# Shaping a minibinder for an HD domain protein

An isoleucine stands out from one helix of the target, touched by both helices of a 63-residue minibinder. The target is an HD domain-containing protein from Candidatus Diapherotrites.

Target sequence: MSAAKEMKIPSIEECNAIIEEYKVPDHIRNHIAMVRKIANFLAKKISENETEINLDLVDKGALLHDVMKMYCVENNCRHAEEAGKVLTQKGFPEFGKVLEQHGLDEVNHFDENTLIETKIVWYADKRVNQDKLVSLGARYIYLKAKYGSMSNEKMKQILSTEENAKKIEKRLFELAGLKRDIVEAELDG

Starting binder: MLTEEEKKFIKLLKKQFKEEYKEQEEDLEELIKEGKSPKAVEKFKNSMQEYRDDFEKAIKKIE

Computed backbone of the complex, before any changes:
């Protein structure tokens, strides 16, 4: 809580400059836009239900979480880790860690000390296939069918995270006071 | 030719899809009960159909 409250976060102008620097393509921008809508909706609900949230951190974390995605496709790197390195080099090391922690496996290490803003960004990312809102369950079935069927290592990764992903969803919904799943109509009317 | 392990994996995926789809049907019913607009309901139905189509396509590739 206190670390998130005092964290140095890039301004919207700085975020947009980074997006242009790495030439983030339209399909990734569309993905990011949906993740951002979900993350901000959830953070707002949690904040209104009396849990302290750094809304700017959630917004900017969602905005930049995939900024290195195409770079890493082209350069064979892990985009969450690379985003963390880039943001650290630009003077935002604590914010960079939030981006680094959006990787799939990171959920297995989340605990009471993990920033709630990190959990929100991670979770919102897993509610989006391409640029469309999907349930967490649908996301995991997609991951298994598309990637897990091709690689035993990828399947083990996916399976190891699924129970923890459901625990994070349950906890975030409890904090938000949500009784049913999030639907697109709630995000923009 | 599918191995027994591959057949079990596909059967598991189909079971999980049915359970998830049933949960989405319940969410749709709740949207309707809450009085969401016809446009919002139609959008949700379309997303459910896209999910079913994507699943069937993915399964067809590994069956």
């Amino acid at each position: 809580m206190s670390a998130a409250k005092e964290m140095k976060i890039p301004s919207i102008e700085e975020c947009n400059a980074i997006i242009e620097e790495y030439k983030v393509p339209d399909h990734i921008r569309n993905h990011i836009a949906m993740v951002r809508k979900i993350a901000n909706f959830l953070a707002k609900k949690i904040s209104e239900n009396e849990t302290e949230i750094n809304l700017d951190l959630v917004d900017k974390g969602a905005l930049l979480h995939d900024v290195m995605k195409m770079y890493c496709v082209e350069n064979n790197c892990r985009h969450a880790e690379e985003a963390g390195k880039v943001l650290t080099q630009k003077g935002f090391p604590e914010f960079g860690k939030v981006l680094e922690q959006h990787g799939l496996d990171e959920v297995n290490h989340f605990d009471e000390n993990t920033l709630i803003e990190t959990k929100i960004v991670w979770y919102a990312d897993k509610r989006v296939n391409q640029d469309k809102l999907v349930s967490l369950g649908a996301r995991y079935i997609y991951l298994k069918a598309k990637y897990g069927s091709m690689s035993n290592e990828k399947m083990k990764q996916i399976l190891s995270t699924e129970e923890n992903a459901k625990k994070i969803e349950k906890r975030l919904f409890e904090l938000a006071g949500l009784k049913r799943d999030i639907v697109e109509a709630e995000l923009d009317g | 030719m599918l191995t027994e392990e591959e057949k079990k994996f596909i059967k598991l995926l189909k079971k999980q899809f049915k359970e998830e789809y049933k949960e989405q049907e319940e969410d749709l019913e709740e949207l309707i009960k809450e009085g969401k607009s016809p446009k919002a309901v139609e959008k949700f139905k379309n997303s459910m159909q896209e999910y079913r189509d994507d699943f069937e396509k993915a399964i067809k590739k590994i069956e």

All structures and outcomes here come from computational prediction, not measurement. Each candidate makes substitutions in the binder and is compared with the running best, initially the starting design.

## L13A

Binder Leu13 rests against target Lys144 and Ala145. What happens when it becomes alanine?

Result: The candidate is predicted to bind worse. It cannot be placed reliably, but alanine probably leaves leucine's patch uncovered.

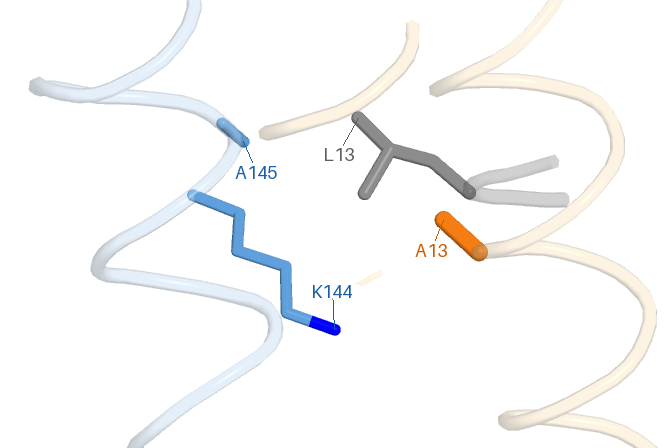
L13A, with the old side chain in gray, the new in orange, and target Lys144 and Ala145 in blue. In every panel, a dashed line is a polar contact in that particular model; the discussion ignores those that don't recur across predictions.

## F44I + Y51L

On the binder's second helix, Phe44 meets target Val183 and Tyr51 meets target Ala138. How do branched aliphatic side chains compare?

Result: Predicted binding is far worse, with no dependable pose. One or both rings may provide reach that the replacements lack.

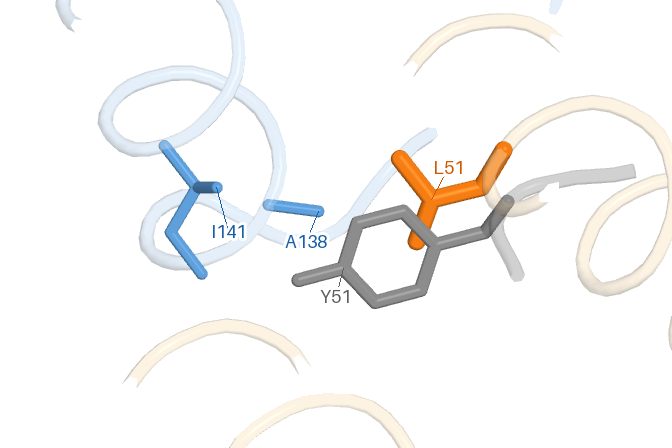
Y51L beside target Ala138 and Ile141.

## E20K + E30Q

Binder Glu20 hydrogen-bonds to target Ser135 and lies across Gly137, Ala138 and Ile141, while binder Glu30 grazes target Arg180. What follows from replacing both acids?

Result: The pair is predicted to bind far worse. Its placement is uncertain; a positive charge may suit position 20's largely nonpolar patch poorly, though neither substitution is tested alone.

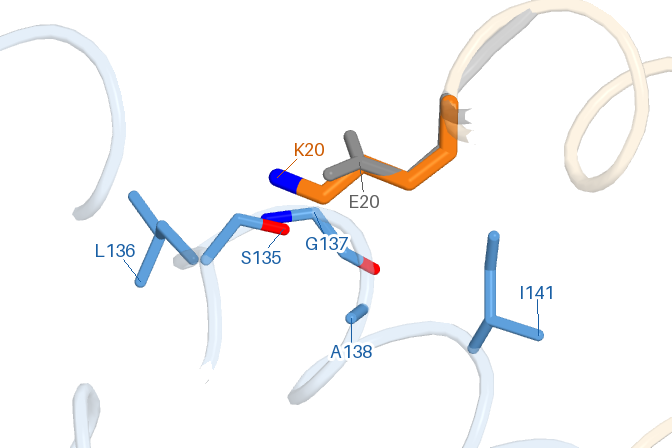
E20K overlaid on the earlier pose, near target Ser135, Gly137, Ala138 and Ile141.

## L31F + F44Y

Binder Leu31 and Phe44 both lean on target Val183. What if each grows?

Result: Binding is predicted to be worse. Crowding around the valine is possible, but there is no trustworthy pose to confirm it.

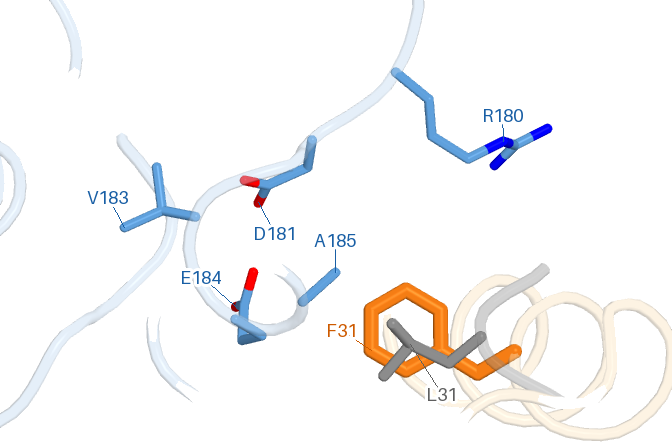
L31F near target Arg180, Val183 and Glu184.

## E50D + I62M

Binder Glu50 brushes target Lys132, and binder Ile62 sits against target Ser149. How do a shorter acid and a flexible methionine fare?

Result: This candidate is predicted to bind worse. Its contacts are too uncertain to explain why.

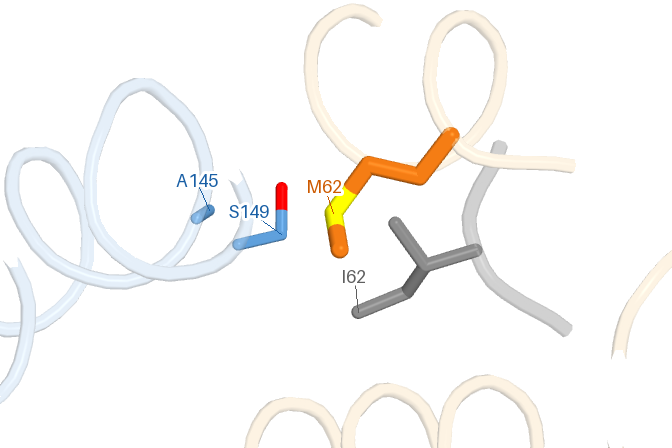
I62M with target Ala145 and Ser149.

## F9M + Q24F

In the binder's first helix, Phe9 contacts target Ser149 and Met155, while Gln24 skims target Ser135 and Ala138. What does removing one ring and adding another do?

Result: Predicted binding is worse, and the pose is unresolved. Either lost packing at position 9 or added bulk at 24 could be responsible.

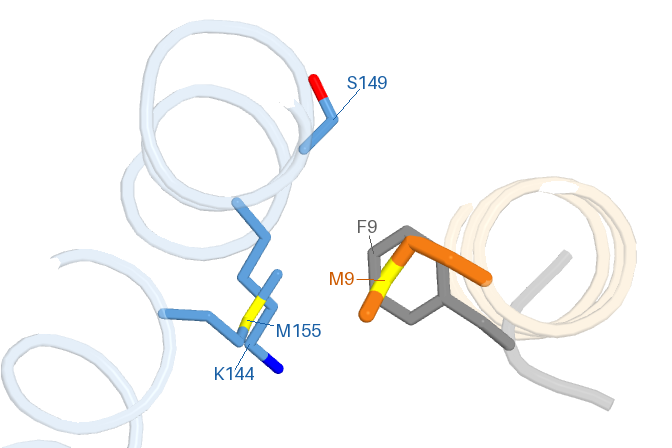
F9M near target Lys144, Ser149 and Met155.

## A58M

Binder Ala58, late in the second helix, only just reaches target Ala145. What does methionine do here?

Result: The design is predicted to bind far better and becomes the running best. Met58 nestles against target Tyr142 and Ala145, probably filling space that alanine leaves empty. Methionine's flexible, sulfur-containing chain generally fits well against aromatic rings.

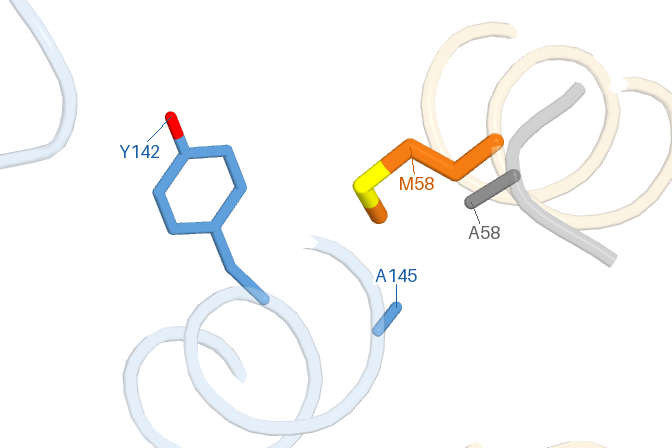
A58M beside target Tyr142 and Ala145.

## E20D + I62T

Binder Glu20 hydrogen-bonds to target Ser135 and covers Gly137 and Ala138; binder Ile62 now meets target Ala145. What if both shrink?

Result: Far worse binding is predicted, and the pose shifts. Asp20 retains only target Gly137, Thr62 has no lasting partner, and binder Leu31 leaves target Val183. The shorter side chains probably cover too little surface.

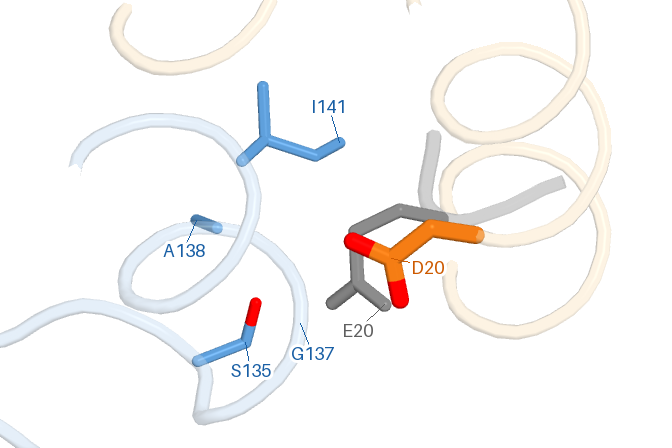
E20D with target Ser135, Gly137, Ala138 and Ile141.

## Q24R + E34R

Binder Gln24 lightly touches target Ser135 and Ala138. Binder Glu34 forms a salt bridge with target Arg180 but also lies near Glu186. How do two arginines fare?

Result: The candidate is predicted to bind far worse, in a different pose. Arg34 now pairs with target Glu74, and Arg24 sits near the similarly charged target Lys146. Reversing the charge opposite Arg180 may disfavor the original arrangement.

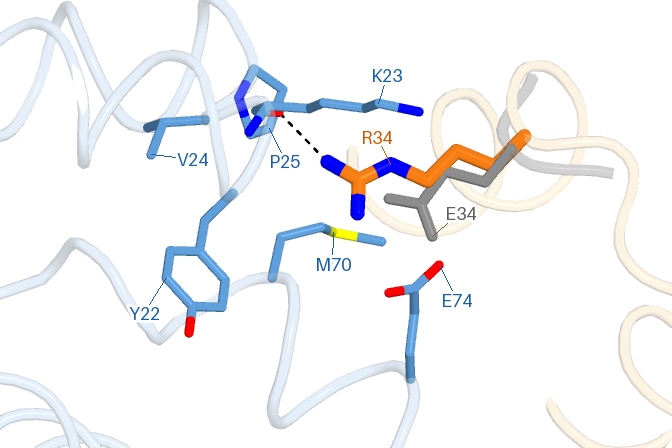
E34R, with the binders superimposed, near target Lys23, Met70 and Glu74.

## D27Q + E50W

Binder Asp27 lies near another acid, target Asp181, and binder Glu50 now forms a salt bridge with target Lys132. What happens with glutamine and tryptophan?

Result: The pair is predicted to bind better, and both join Met58 in the running best. Gln27 lightly touches target Asp181, Ile182 and Val183, while Trp50 lies against target Asn129 and Lys132. Less repulsion, broader packing or both may outweigh the loss of salt bridges at position 50 and between binder Lys43 and target Glu184.

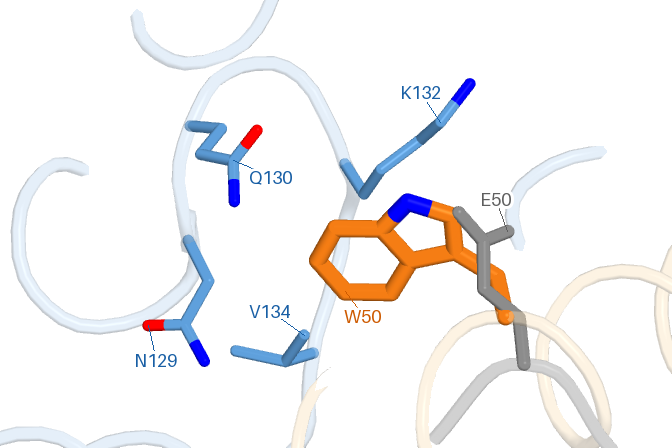
E50W among target Asn129, Gln130, Lys132 and Val134.

## F17E + K43N

Binder Phe17 grazes target Ile141; binder Lys43 rests on target Glu184 and now pairs with Asp188. What comes of adding an acid and removing a base?

Result: Predicted binding is far worse. Glu17 still grazes the isoleucine, but Asn43 holds no stable contact. Losing a positive charge beside the target's acids is a plausible cause, though Glu17 may contribute.

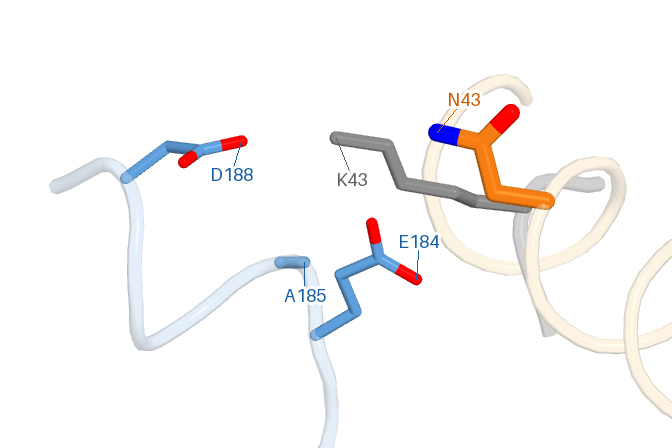
K43N near target Glu184, Ala185 and Asp188.

## K43Y

What if only binder Lys43 changes, offering tyrosine to its target partners Glu184 and Asp188?

Result: This design is predicted to bind far worse. Tyr43 finds no lasting contact. Together with the asparagine candidate, this suggests that the acidic patch favors a long, positive side chain.

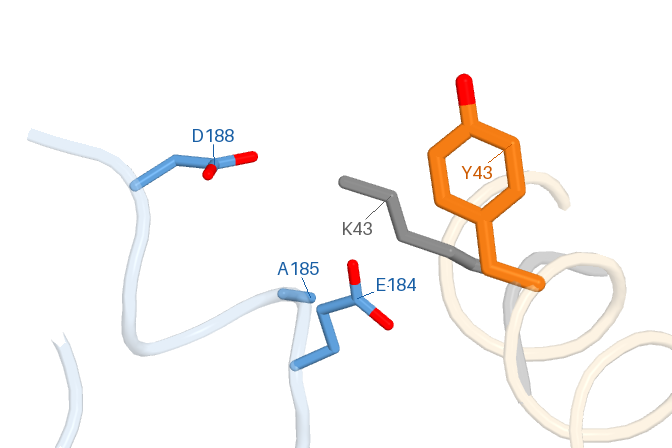
K43Y near target Glu184, Ala185 and Asp188.

## L12Y + E20M

Binder Leu12 has no consistent partner, while Glu20 hydrogen-bonds to target Ser135 and spans Gly137, Ala138 and Ile141. How do tyrosine and methionine compare?

Result: Better binding is predicted, and both substitutions enter the running best. Tyr12 hydrogen-bonds to target Lys144 and presses against it and Met155. Met20 keeps glutamate's packing without its hydrogen bond, while binder Tyr51 gains one to the backbone of target Ser135. Binder Trp50 and Tyr51 also reach target Val134. The credit cannot be divided, but position 20 seems to need reach more than negative charge.

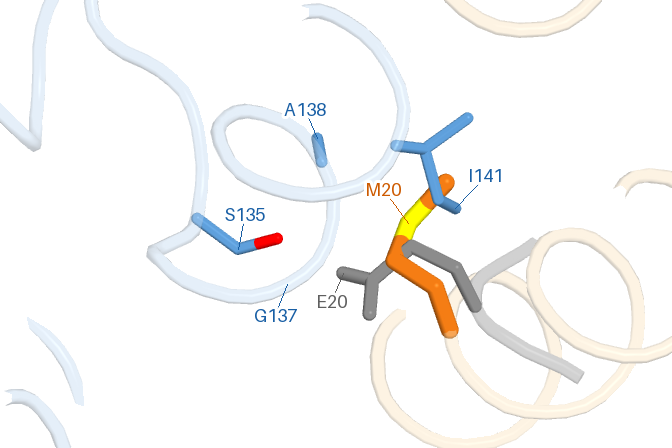
E20M with target Ser135, Gly137, Ala138 and Ile141.

## A40L + Y51F

Binder Ala40 brushes target Ala185. Binder Tyr51 contacts target Val134 and Ala138 and bonds to the Ser135 backbone. What if the alanine grows and the tyrosine sheds its hydroxyl?

Result: The candidate is predicted to bind worse. Leu40 settles against target Ala185, but Phe51 makes no persistent contact, and binder Lys43 and Trp50 each lose some packing. The hydroxyl may hold the ring in place.

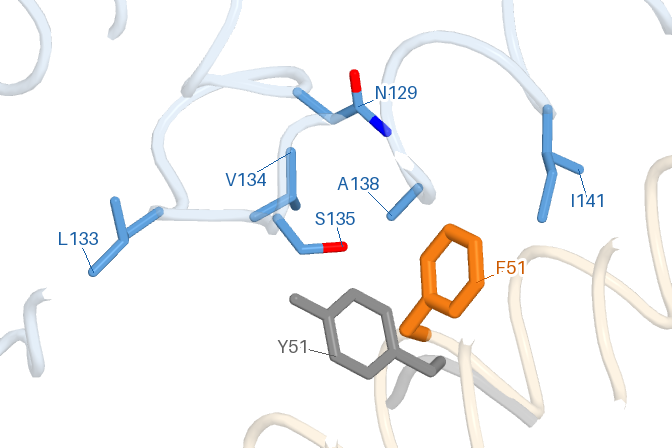
Y51F near target Val134, Ser135 and Ala138.

## L31Q + Y51N

Binder Leu31 lies against target Arg180 and Val183, and binder Tyr51 engages target Val134, Ser135 and Ala138. What do two amides do?

Result: Predicted binding is worse, despite some new contacts elsewhere. Gln31 merely skims target Val183, as Asn51 does Ala138, and binder Phe44 loses the valine. Polar amides probably match these nonpolar surfaces less well.

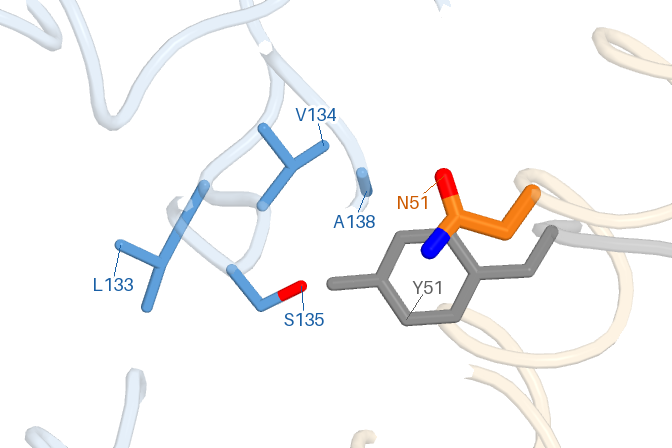
Y51N near target Val134, Ser135 and Ala138.

## E63L

Glu63, the binder's last residue, has no regular contact with the target. What does leucine change?

Result: Predicted binding is about the same, so the running best keeps Glu63. Leu63 also lacks a partner, which probably explains the indifference.

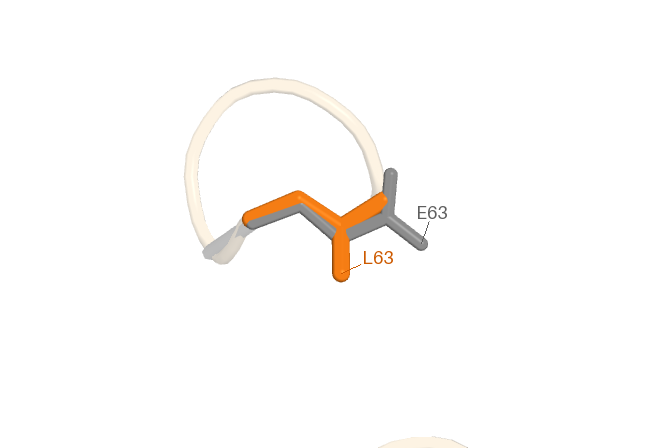
E63L, with no target residue close enough to draw.

## What does this target want from a binder?

The best design overall carries L12Y + E20M + D27Q + E50W + A58M. It is predicted to bind far better than the start, with a confidently modelled interface.

Final binder: MLTEEEKKFIKYLKKQFKEMYKEQEEQLEELIKEGKSPKAVEKFKNSMQWYRDDFEKMIKKIE

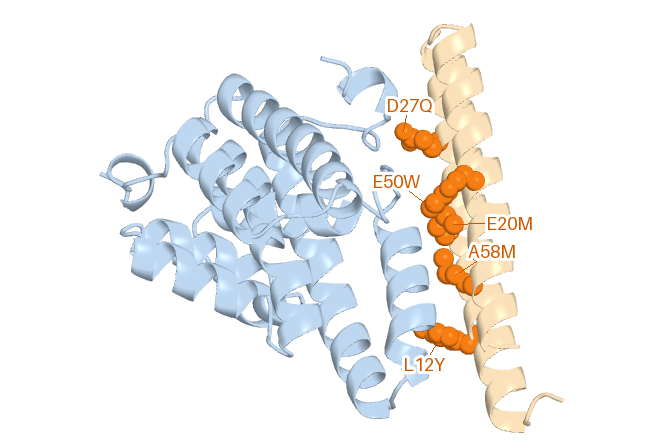
The final complex, with the target pale blue, the binder pale orange and side chains that differ from the start as orange spheres.

The predictions favor long, nonpolar side chains along the target helix running through Gly137, Ile141 and Ala145. Binder Met58 is the clearest case because it is tested alone; Leu13, Met20 and Phe55 line the same surface. Nearby, binder Phe9 covers target Ser149, while binder Tyr12 and Gln16 hydrogen-bond to target Lys144. Large aromatics at binder positions 50 and 51 suit the target loop from Lys132 to Ser135, with tyrosine's hydroxyl apparently useful at 51.

Around target Arg180 to Asp188, the predictions favor matched charges: an acid at binder position 34, lysine at 43 and a neutral amide at 27, with binder Leu31 and Phe44 covering target Val183. They disfavor shortening the packing residues, replacing Lys43, and placing positive charge at binder position 20 or 34. Most of these preferences rest on paired substitutions, so individual contributions remain inferences.